# Reading a minibinder interface on DarP

The binder covers a mostly helical surface of the dual-action ribosomal maturation protein DarP, where nonpolar side chains lie among charged ones.

Target sequence: MKQKPEDWLNDVPDNQEDDEDDEIIWVSKSEIKRDAEALKDLGAELVDLGKNALEKIPLDDDLRAAVELAQRITREGRRRQLQLIGKLLRARDPEPIQIALDKLNNRHNQQVALFHKLEQLRDRLITEGDDVIPEILALYSHADRQQLRSLVRNAQKEKAANKPPKAARQIFQYLRELAETTN

Starting minibinder, 70 residues: NQAEEDAFSIMGRAYLQGNEDFAEAFLDFRFTKNPAELKKLIKVAKSLKSSLPSMEETIDRFLAYLESLQ

Predicted structure:
Amino acid sequence: MKQKPEDWLNDVPDNQEDDEDDEIIWVSKSEIKRDAEALKDLGAELVDLGKNALEKIPLDDDLRAAVELAQRITREGRRRQLQLIGKLLRARDPEPIQIALDKLNNRHNQQVALFHKLEQLRDRLITEGDDVIPEILALYSHADRQQLRSLVRNAQKEKAANKPPKAARQIFQYLRELAETTN
Amino acid sequence: NQAEEDAFSIMGRAYLQGNEDFAEAFLDFRFTKNPAELKKLIKVAKSLKSSLPSMEETIDRFLAYLESLQ
């Protein structure tokens, strides 16, 4: 009974290759190469971070110095430094670094999704006017109805006069402040 | 559409650097569709290439799209 395939089903179907016997090799050469590409991409993500975000990533001194150098150099030197960072990551457990990056990326994805929602609300406020304000108040109960009306009128005037979108930007910023203070 | 996806990807990476200039310029251009805002967006996107090495290809593709609109 316990020697049924299910005992083994926490494993790979090992009936194909020669190297399956060596070490429960569930990782093909192709997968190892993909992991190396993932670590190179991980290094590039680290180099893109700002100072505050990079401080939240658990990097040892050597790896942190290598990432910070890559942030300061440009062009060909940066490409070589990124390859070095990938090699340094390969010598370490990348999981704590990936977890910290995933937390940052999740927040960034939520910010981009919020940006898209707020852009649509702003556009509706400007095109549909007061009919959208009750929806805003349902989402953000502390919103100032008179302030919204004033900004909408100004944004409509700016658009009609083909002026820089100062009031439209202010509407977006106000909605963003409301969203941030509601949670 | 590819340009919108590229813009949001760039925006997200810029946010991780604490940089909102791209988002502001993108928002302005999407609202007005004016040449002035397009030029600003192109300028901001070009300046991001040096600080976002992982995004070079995406930024170049987005810039090509923007420049096709001029």

All structures and changes in binding here are computed, not measured. Each mutant carries substitutions in the binder and is compared with the incumbent, the best design so far.

## Mutant 1

Q: Do phenylalanine 31 to glutamine and glutamate 37 to leucine enhance predicted affinity?

A: No, it is greatly diminished, and no reliable pose emerges. Phe31, on binder helix 2, normally rests against the target's Arg122, Ile126, Pro165 and Ala168, while Glu37 only grazes the target. Losing the ring is the likelier cause, though this pair cannot prove it.

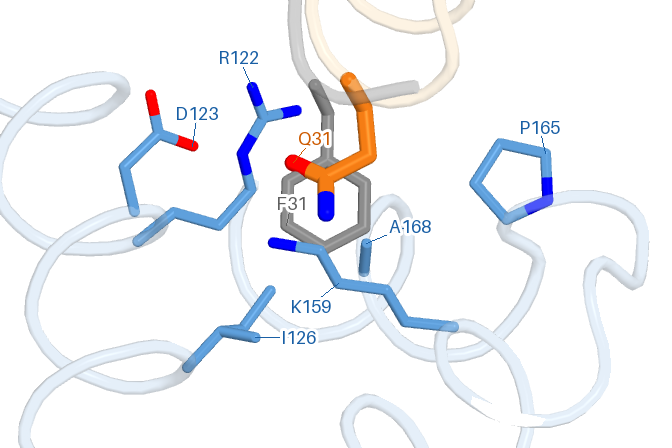
Phenylalanine 31 to glutamine near target Arg122, Ile126 and Pro165, with the old side chain gray, the new one orange and target residues blue. Here and below, any dashes link polar atoms that lie close in one sampled model; the text counts only contacts that most of the models share.

## Mutant 2

Q: Is predicted binding better after aspartate 28 to glutamine and serine 50 to glycine?

A: No, it is far worse, with no dependable pose. Neutral glutamine cannot keep Asp28's salt bridge to target Arg169. Ser50 bonds to target Arg78 through its backbone, and glycine may loosen binder helix 3 there.

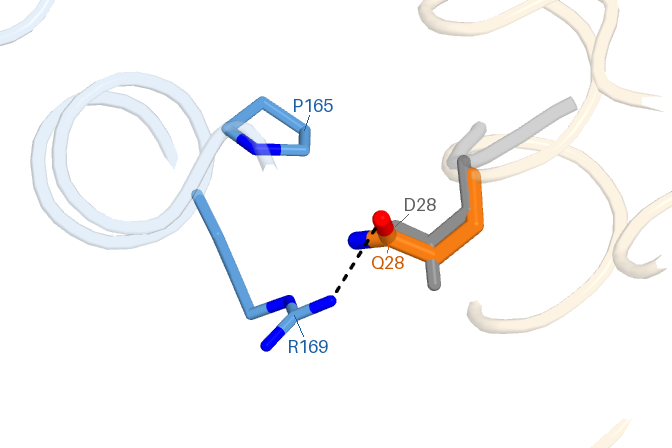
Aspartate 28 to glutamine beside target Pro165 and Arg169.

## Mutant 3

Q: Evaluate glutamate 20 to tyrosine, threonine 32 to phenylalanine and asparagine 34 to glutamine: better, worse or equivalent?

A: A far worse predicted binder, which cannot be placed with confidence. In the incumbent, Glu20 pairs with target Arg176, Thr32 touches target Pro165, and Asn34 hydrogen-bonds to target Asn162. Lost charge or added bulk could be responsible.

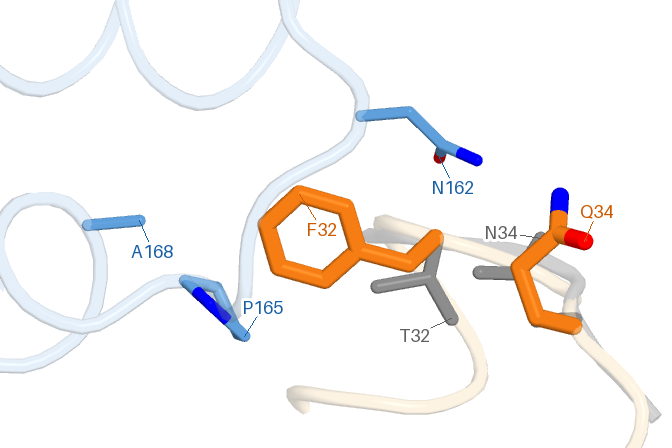
Threonine 32 to phenylalanine and asparagine 34 to glutamine near target Asn162, Pro165 and Ala168.

## Mutant 4

Q: Do glycine 12 to histidine and phenylalanine 31 to glutamate favour binding?

A: They strongly disfavour it in the prediction, leaving the pose uncertain. Gly12, on binder helix 1, only brushes target His108 and Val112. Glutamate 31 brings a charge to the patch that held the ring, probably a poor match.

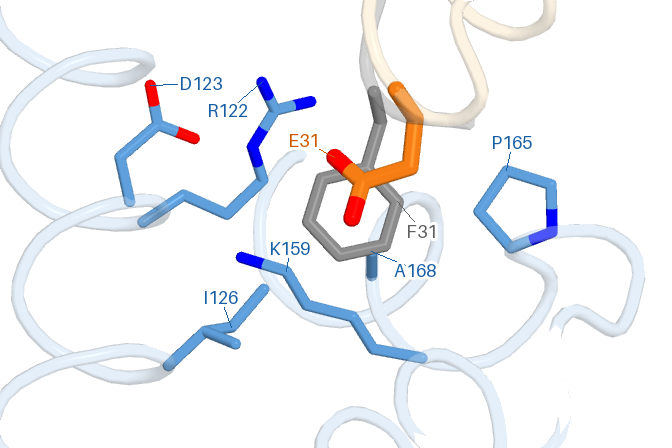
Phenylalanine 31 to glutamate among target Arg122, Asp123 and Ile126.

## Mutant 5

Q: With phenylalanine 8 to glutamine, glutamine 17 to tryptophan and arginine 30 to lysine, would the binder hold more firmly?

A: No, far less firmly as modelled, and without a trustworthy pose. Glutamine may poorly replace Phe8 against target Val112, Phe115 and His116. Gln17's hydrogen bond to the target's Asp48 backbone and Arg30's salt bridge to target Glu119 are also at stake.

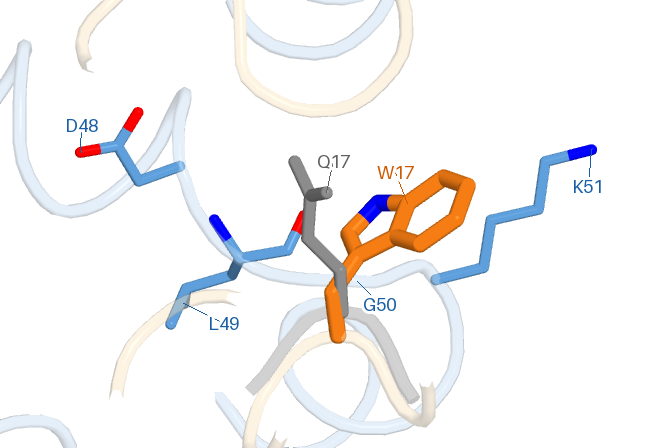
Glutamine 17 to tryptophan beside target Asp48, Leu49 and Gly50.

## Mutant 6

Q: Does glutamate 24 to aspartate do anything to binding?

A: Yes, it strengthens predicted binding, and this becomes the incumbent. Glu24, on binder helix 2, has no steady partner, and Asp24 just reaches target Arg169. Binder Lys40 no longer sits near that arginine, perhaps easing repulsion, but the contacts explain little.

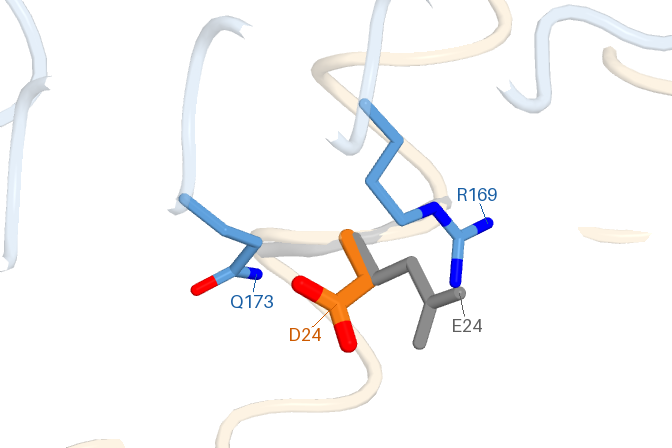
Glutamate 24 to aspartate near target Arg169 and Gln173.

## Mutant 7

Q: Do phenylalanine 8 to tyrosine, glutamate 20 to leucine and aspartate 28 to asparagine enhance affinity?

A: No, predicted affinity falls sharply. Tyr8 hydrogen-bonds to target Glu119 but leaves target Val112 and Phe115. Leu20 and Asn28 still touch target Arg176 and Arg169, without the salt bridges. A new bridge from binder Asp24 to Arg169 apparently cannot compensate.

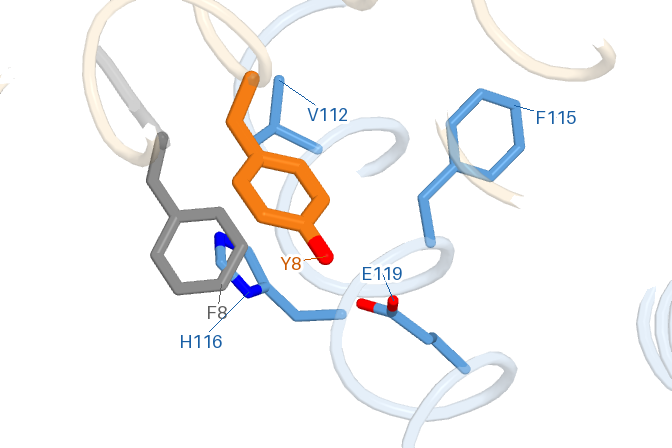
Phenylalanine 8 to tyrosine with target Val112, Phe115, His116 and Glu119.

## Mutant 8

Q: Is binding better after aspartate 28 to arginine and phenylalanine 31 to leucine?

A: No, it is predicted to be far worse, and no credible pose forms. Arg28 would face target Arg169 with a like charge, and leucine may underfill the ring's site.

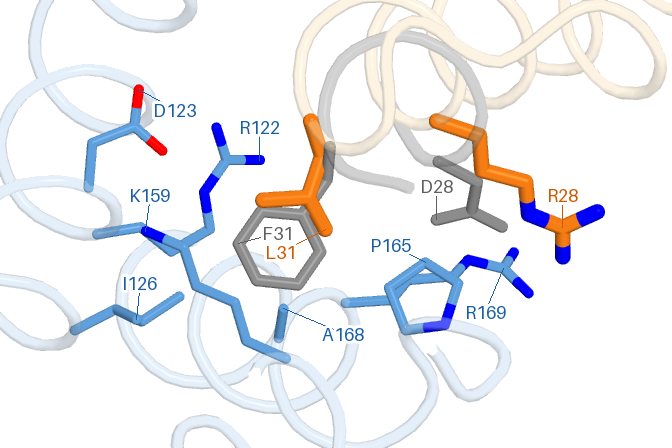
Aspartate 28 to arginine and phenylalanine 31 to leucine near target Ile126, Pro165 and Arg169.

## Mutant 9

Q: Evaluate phenylalanine 31 to glutamate alone: better, worse or equivalent?

A: A far worse predicted binder, again without a reliable pose. This substitution suffices by itself, suggesting that the patch around target Ile126 and Ala168 needs nonpolar cover.

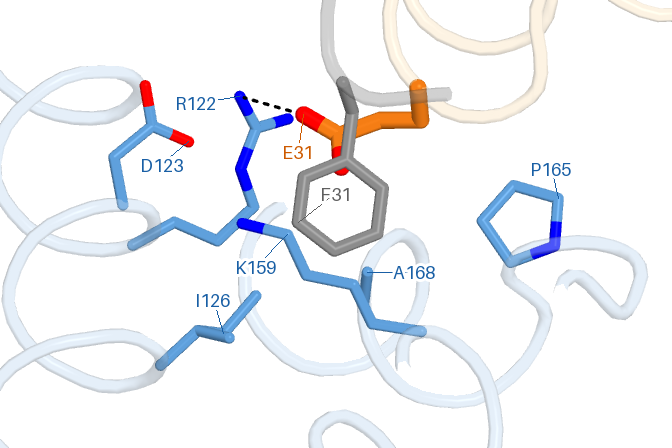
Phenylalanine 31 to glutamate near target Arg122, Ile126 and Ala168.

## Mutant 10

Q: Do phenylalanine 8 to leucine, arginine 13 to valine and aspartate 24 to histidine favour binding?

A: They disfavour it in the model. Leu8 keeps target Val112 but misses Phe115 and His116. Val13 gives up a salt bridge to target Glu45, and His24 merely skims target Gln173. Thinner packing and lost charge may both contribute.

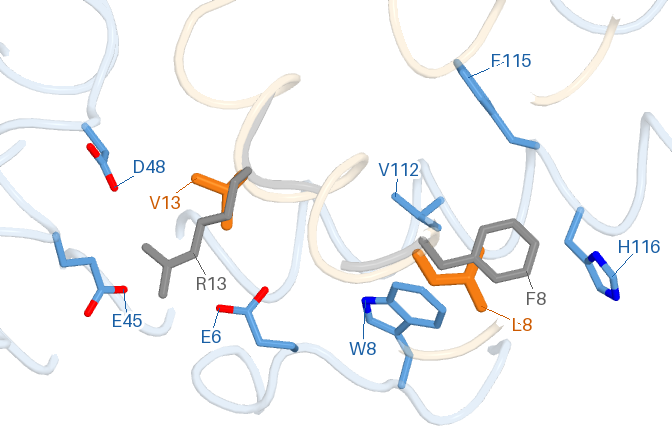
Phenylalanine 8 to leucine and arginine 13 to valine with target Glu45, Val112 and Phe115.

## Mutant 11

Q: With glutamate 20 to aspartate, alanine 23 to arginine and glutamate 57 to lysine, would the binder hold more firmly?

A: Yes, more firmly by prediction, and all three carry forward. Ala23 touches only target Phe115, whereas Arg23 also reaches Phe172 and Arg176. That coverage may outweigh the like charge of Arg176 and the salt bridge lost at binder position 20. Position 57 has no steady contact either way.

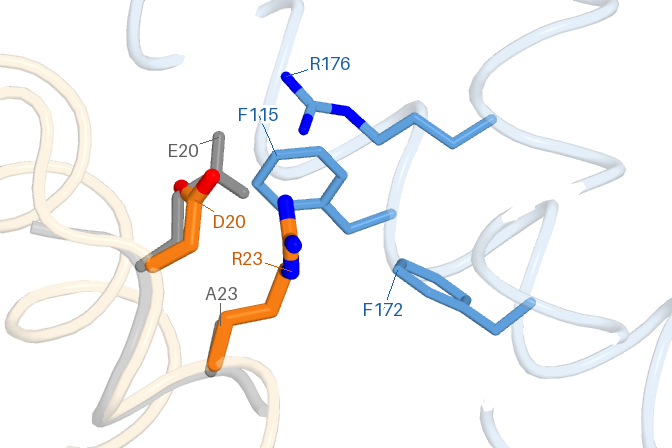
Alanine 23 to arginine and glutamate 20 to aspartate by target Phe115, Phe172 and Arg176.

## Mutant 12

Q: Do glycine 12 to phenylalanine and asparagine 34 to arginine do anything to binding?

A: Yes, they strengthen it in the model, and both join the incumbent. Phe12 lies against target Leu104, Arg107 and His108, plausibly filling space that glycine leaves empty. Arg34, in a binder loop, keeps a hydrogen bond to target Asn162, made to its backbone.

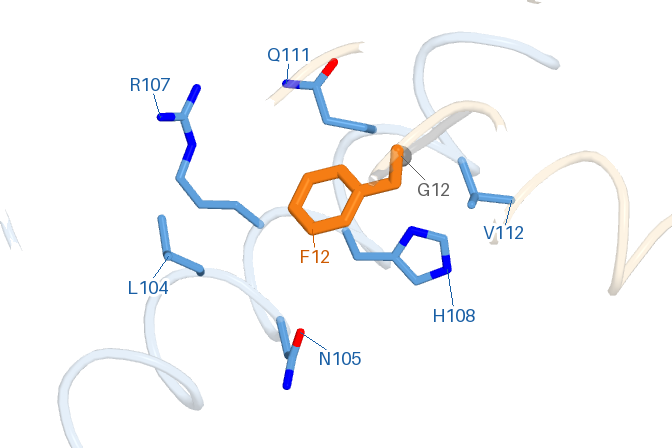
Glycine 12 to phenylalanine beside target Leu104, Arg107 and His108.

## Mutant 13

Q: Do arginine 23 to methionine and leucine 27 to alanine enhance affinity?

A: Yes, predicted affinity is enhanced, and both are kept. Met23 covers target Phe115, Phe172 and Arg176 without the charge conflict. Ala27 gives up leucine's contact with target Glu119, keeps both rings, and gains a backbone hydrogen bond to target Arg122. Its smaller size may let helix 2 settle closer.

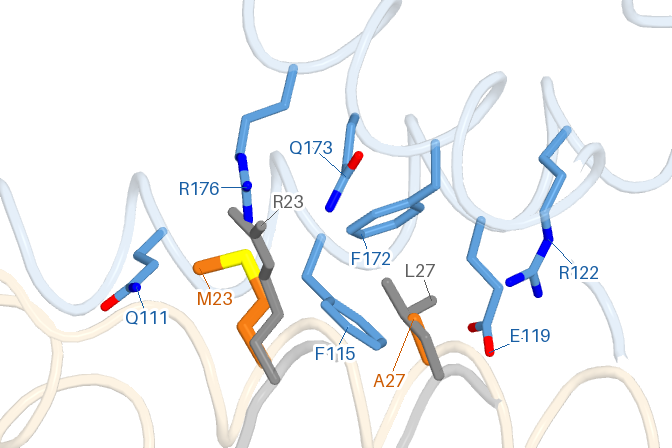
Arginine 23 to methionine and leucine 27 to alanine near target Phe115, Arg122 and Phe172.

## Mutant 14

Q: Is binding better after phenylalanine 12 to tyrosine and arginine 34 to asparagine?

A: Not better; the prediction is about unchanged, so the incumbent stays. Tyr12 keeps a ring against target Arg107 and His108 and hydrogen-bonds to the Leu104 backbone. Asn34 still bonds to target Asn162. Both seem reasonable stand-ins.

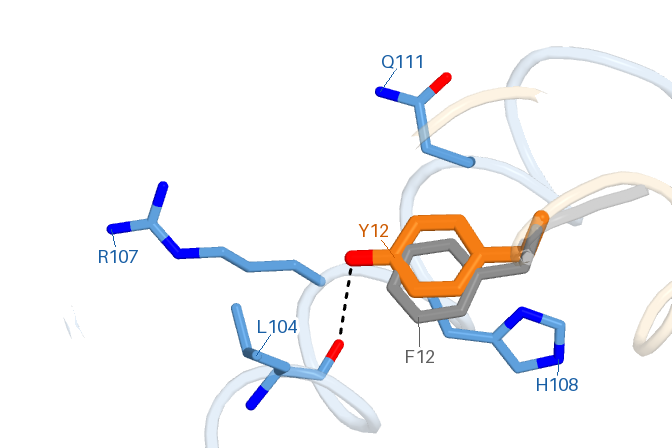
Phenylalanine 12 to tyrosine by target Leu104, Arg107 and His108, with the old binder laid onto the new pose.

## Mutant 15

Q: Evaluate phenylalanine 26 to tyrosine, phenylalanine 31 to tryptophan and glutamate 37 to methionine: better, worse or equivalent?

A: A far worse predicted binder. Tyr26 and Met37 retain their positions' target partners, Phe115 and Pro165. Trp31 touches more of the target, including Asp123 and Lys159. It may be too bulky, but the contacts do not explain the drop.

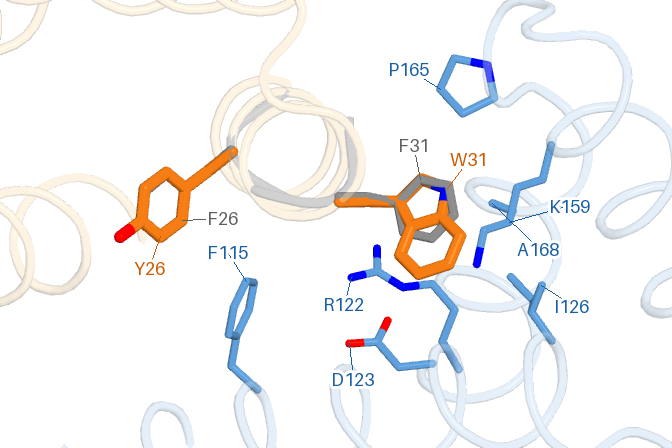
Phenylalanine 31 to tryptophan and phenylalanine 26 to tyrosine near target Phe115, Ile126 and Lys159, with the old binder laid onto the new pose.

## Mutant 16

Q: Do phenylalanine 12 to tyrosine, arginine 30 to valine and leucine 52 to threonine favour binding?

A: They strongly disfavour predicted binding, and the pose is unresolved. Tyr12 is tolerated in mutant 14, and Leu52 has no steady target contact. Suspicion falls on losing Arg30's salt bridge to target Glu119, although Thr52 could disturb the binder's fold.

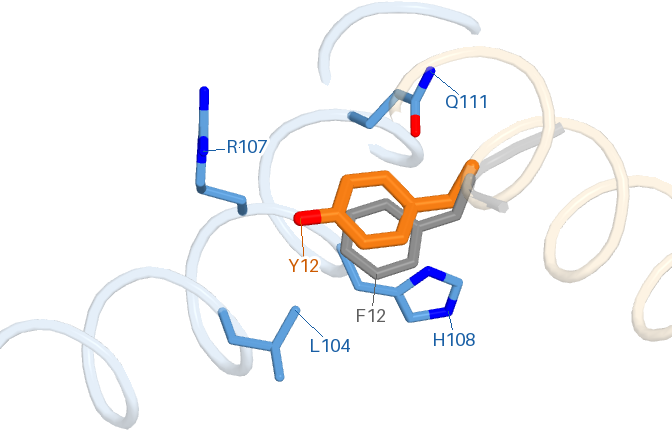
Phenylalanine 12 to tyrosine near target Leu104, Arg107 and His108, with the mutant laid onto the earlier design's pose.

## Mutant 17

Q: With phenylalanine 12 to glycine and arginine 34 to asparagine, would the binder hold more firmly?

A: No, far less firmly as computed. Gly12 hardly reaches target His108 and Val112, while Asn34 bonds to target Asn162. Mutant 14 differs only in having tyrosine at 12, so the loss points to the missing ring.

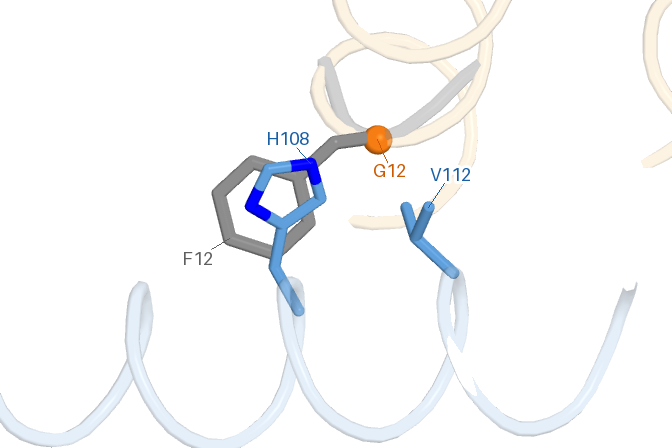
Phenylalanine 12 to glycine near target His108 and Val112, with the old binder laid onto the new pose.

## What this target wants

The best design is mutant 13, predicted to bind far better than the start, with a confidently modelled interface.

Final sequence: NQAEEDAFSIMFRAYLQGNDDFMDAFADFRFTKRPAELKKLIKVAKSLKSSLPSMEKTIDRFLAYLESLQ

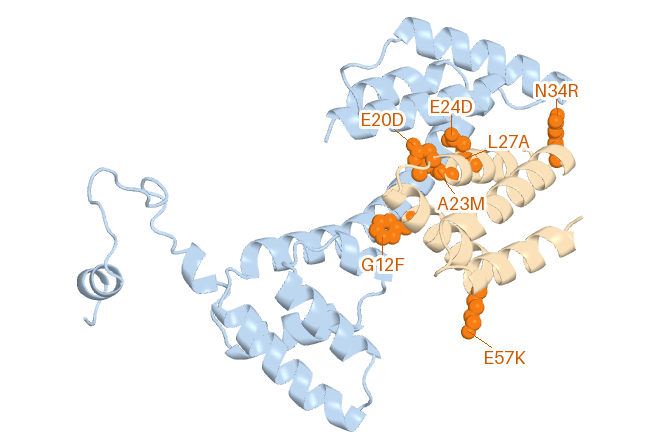
The final complex, with the target pale blue, the binder pale orange and side chains that differ from the start as orange spheres.

The predictions favour rings at binder positions 12 and 31: phenylalanine or tyrosine against target Leu104, Arg107 and His108, and phenylalanine against target Ile126 and Ala168. Target Phe115 is a hub, covered by binder Phe8, Met11, Met23, Phe26 and Ala27. A long, uncharged side chain at 23 works well alongside a small one at 27.

Around this core, the predictions favour complementary charges, though mostly on evidence from combined substitutions. Binder Asp20 and Asp24 pair with target Arg176, binder Asp28 with target Arg169, and binder Arg30 with target Glu119.

They argue against glutamate at 31 and glycine at 12 and, less directly, against other replacements for Phe31, changing Phe8, or removing the charges at 28 and 30.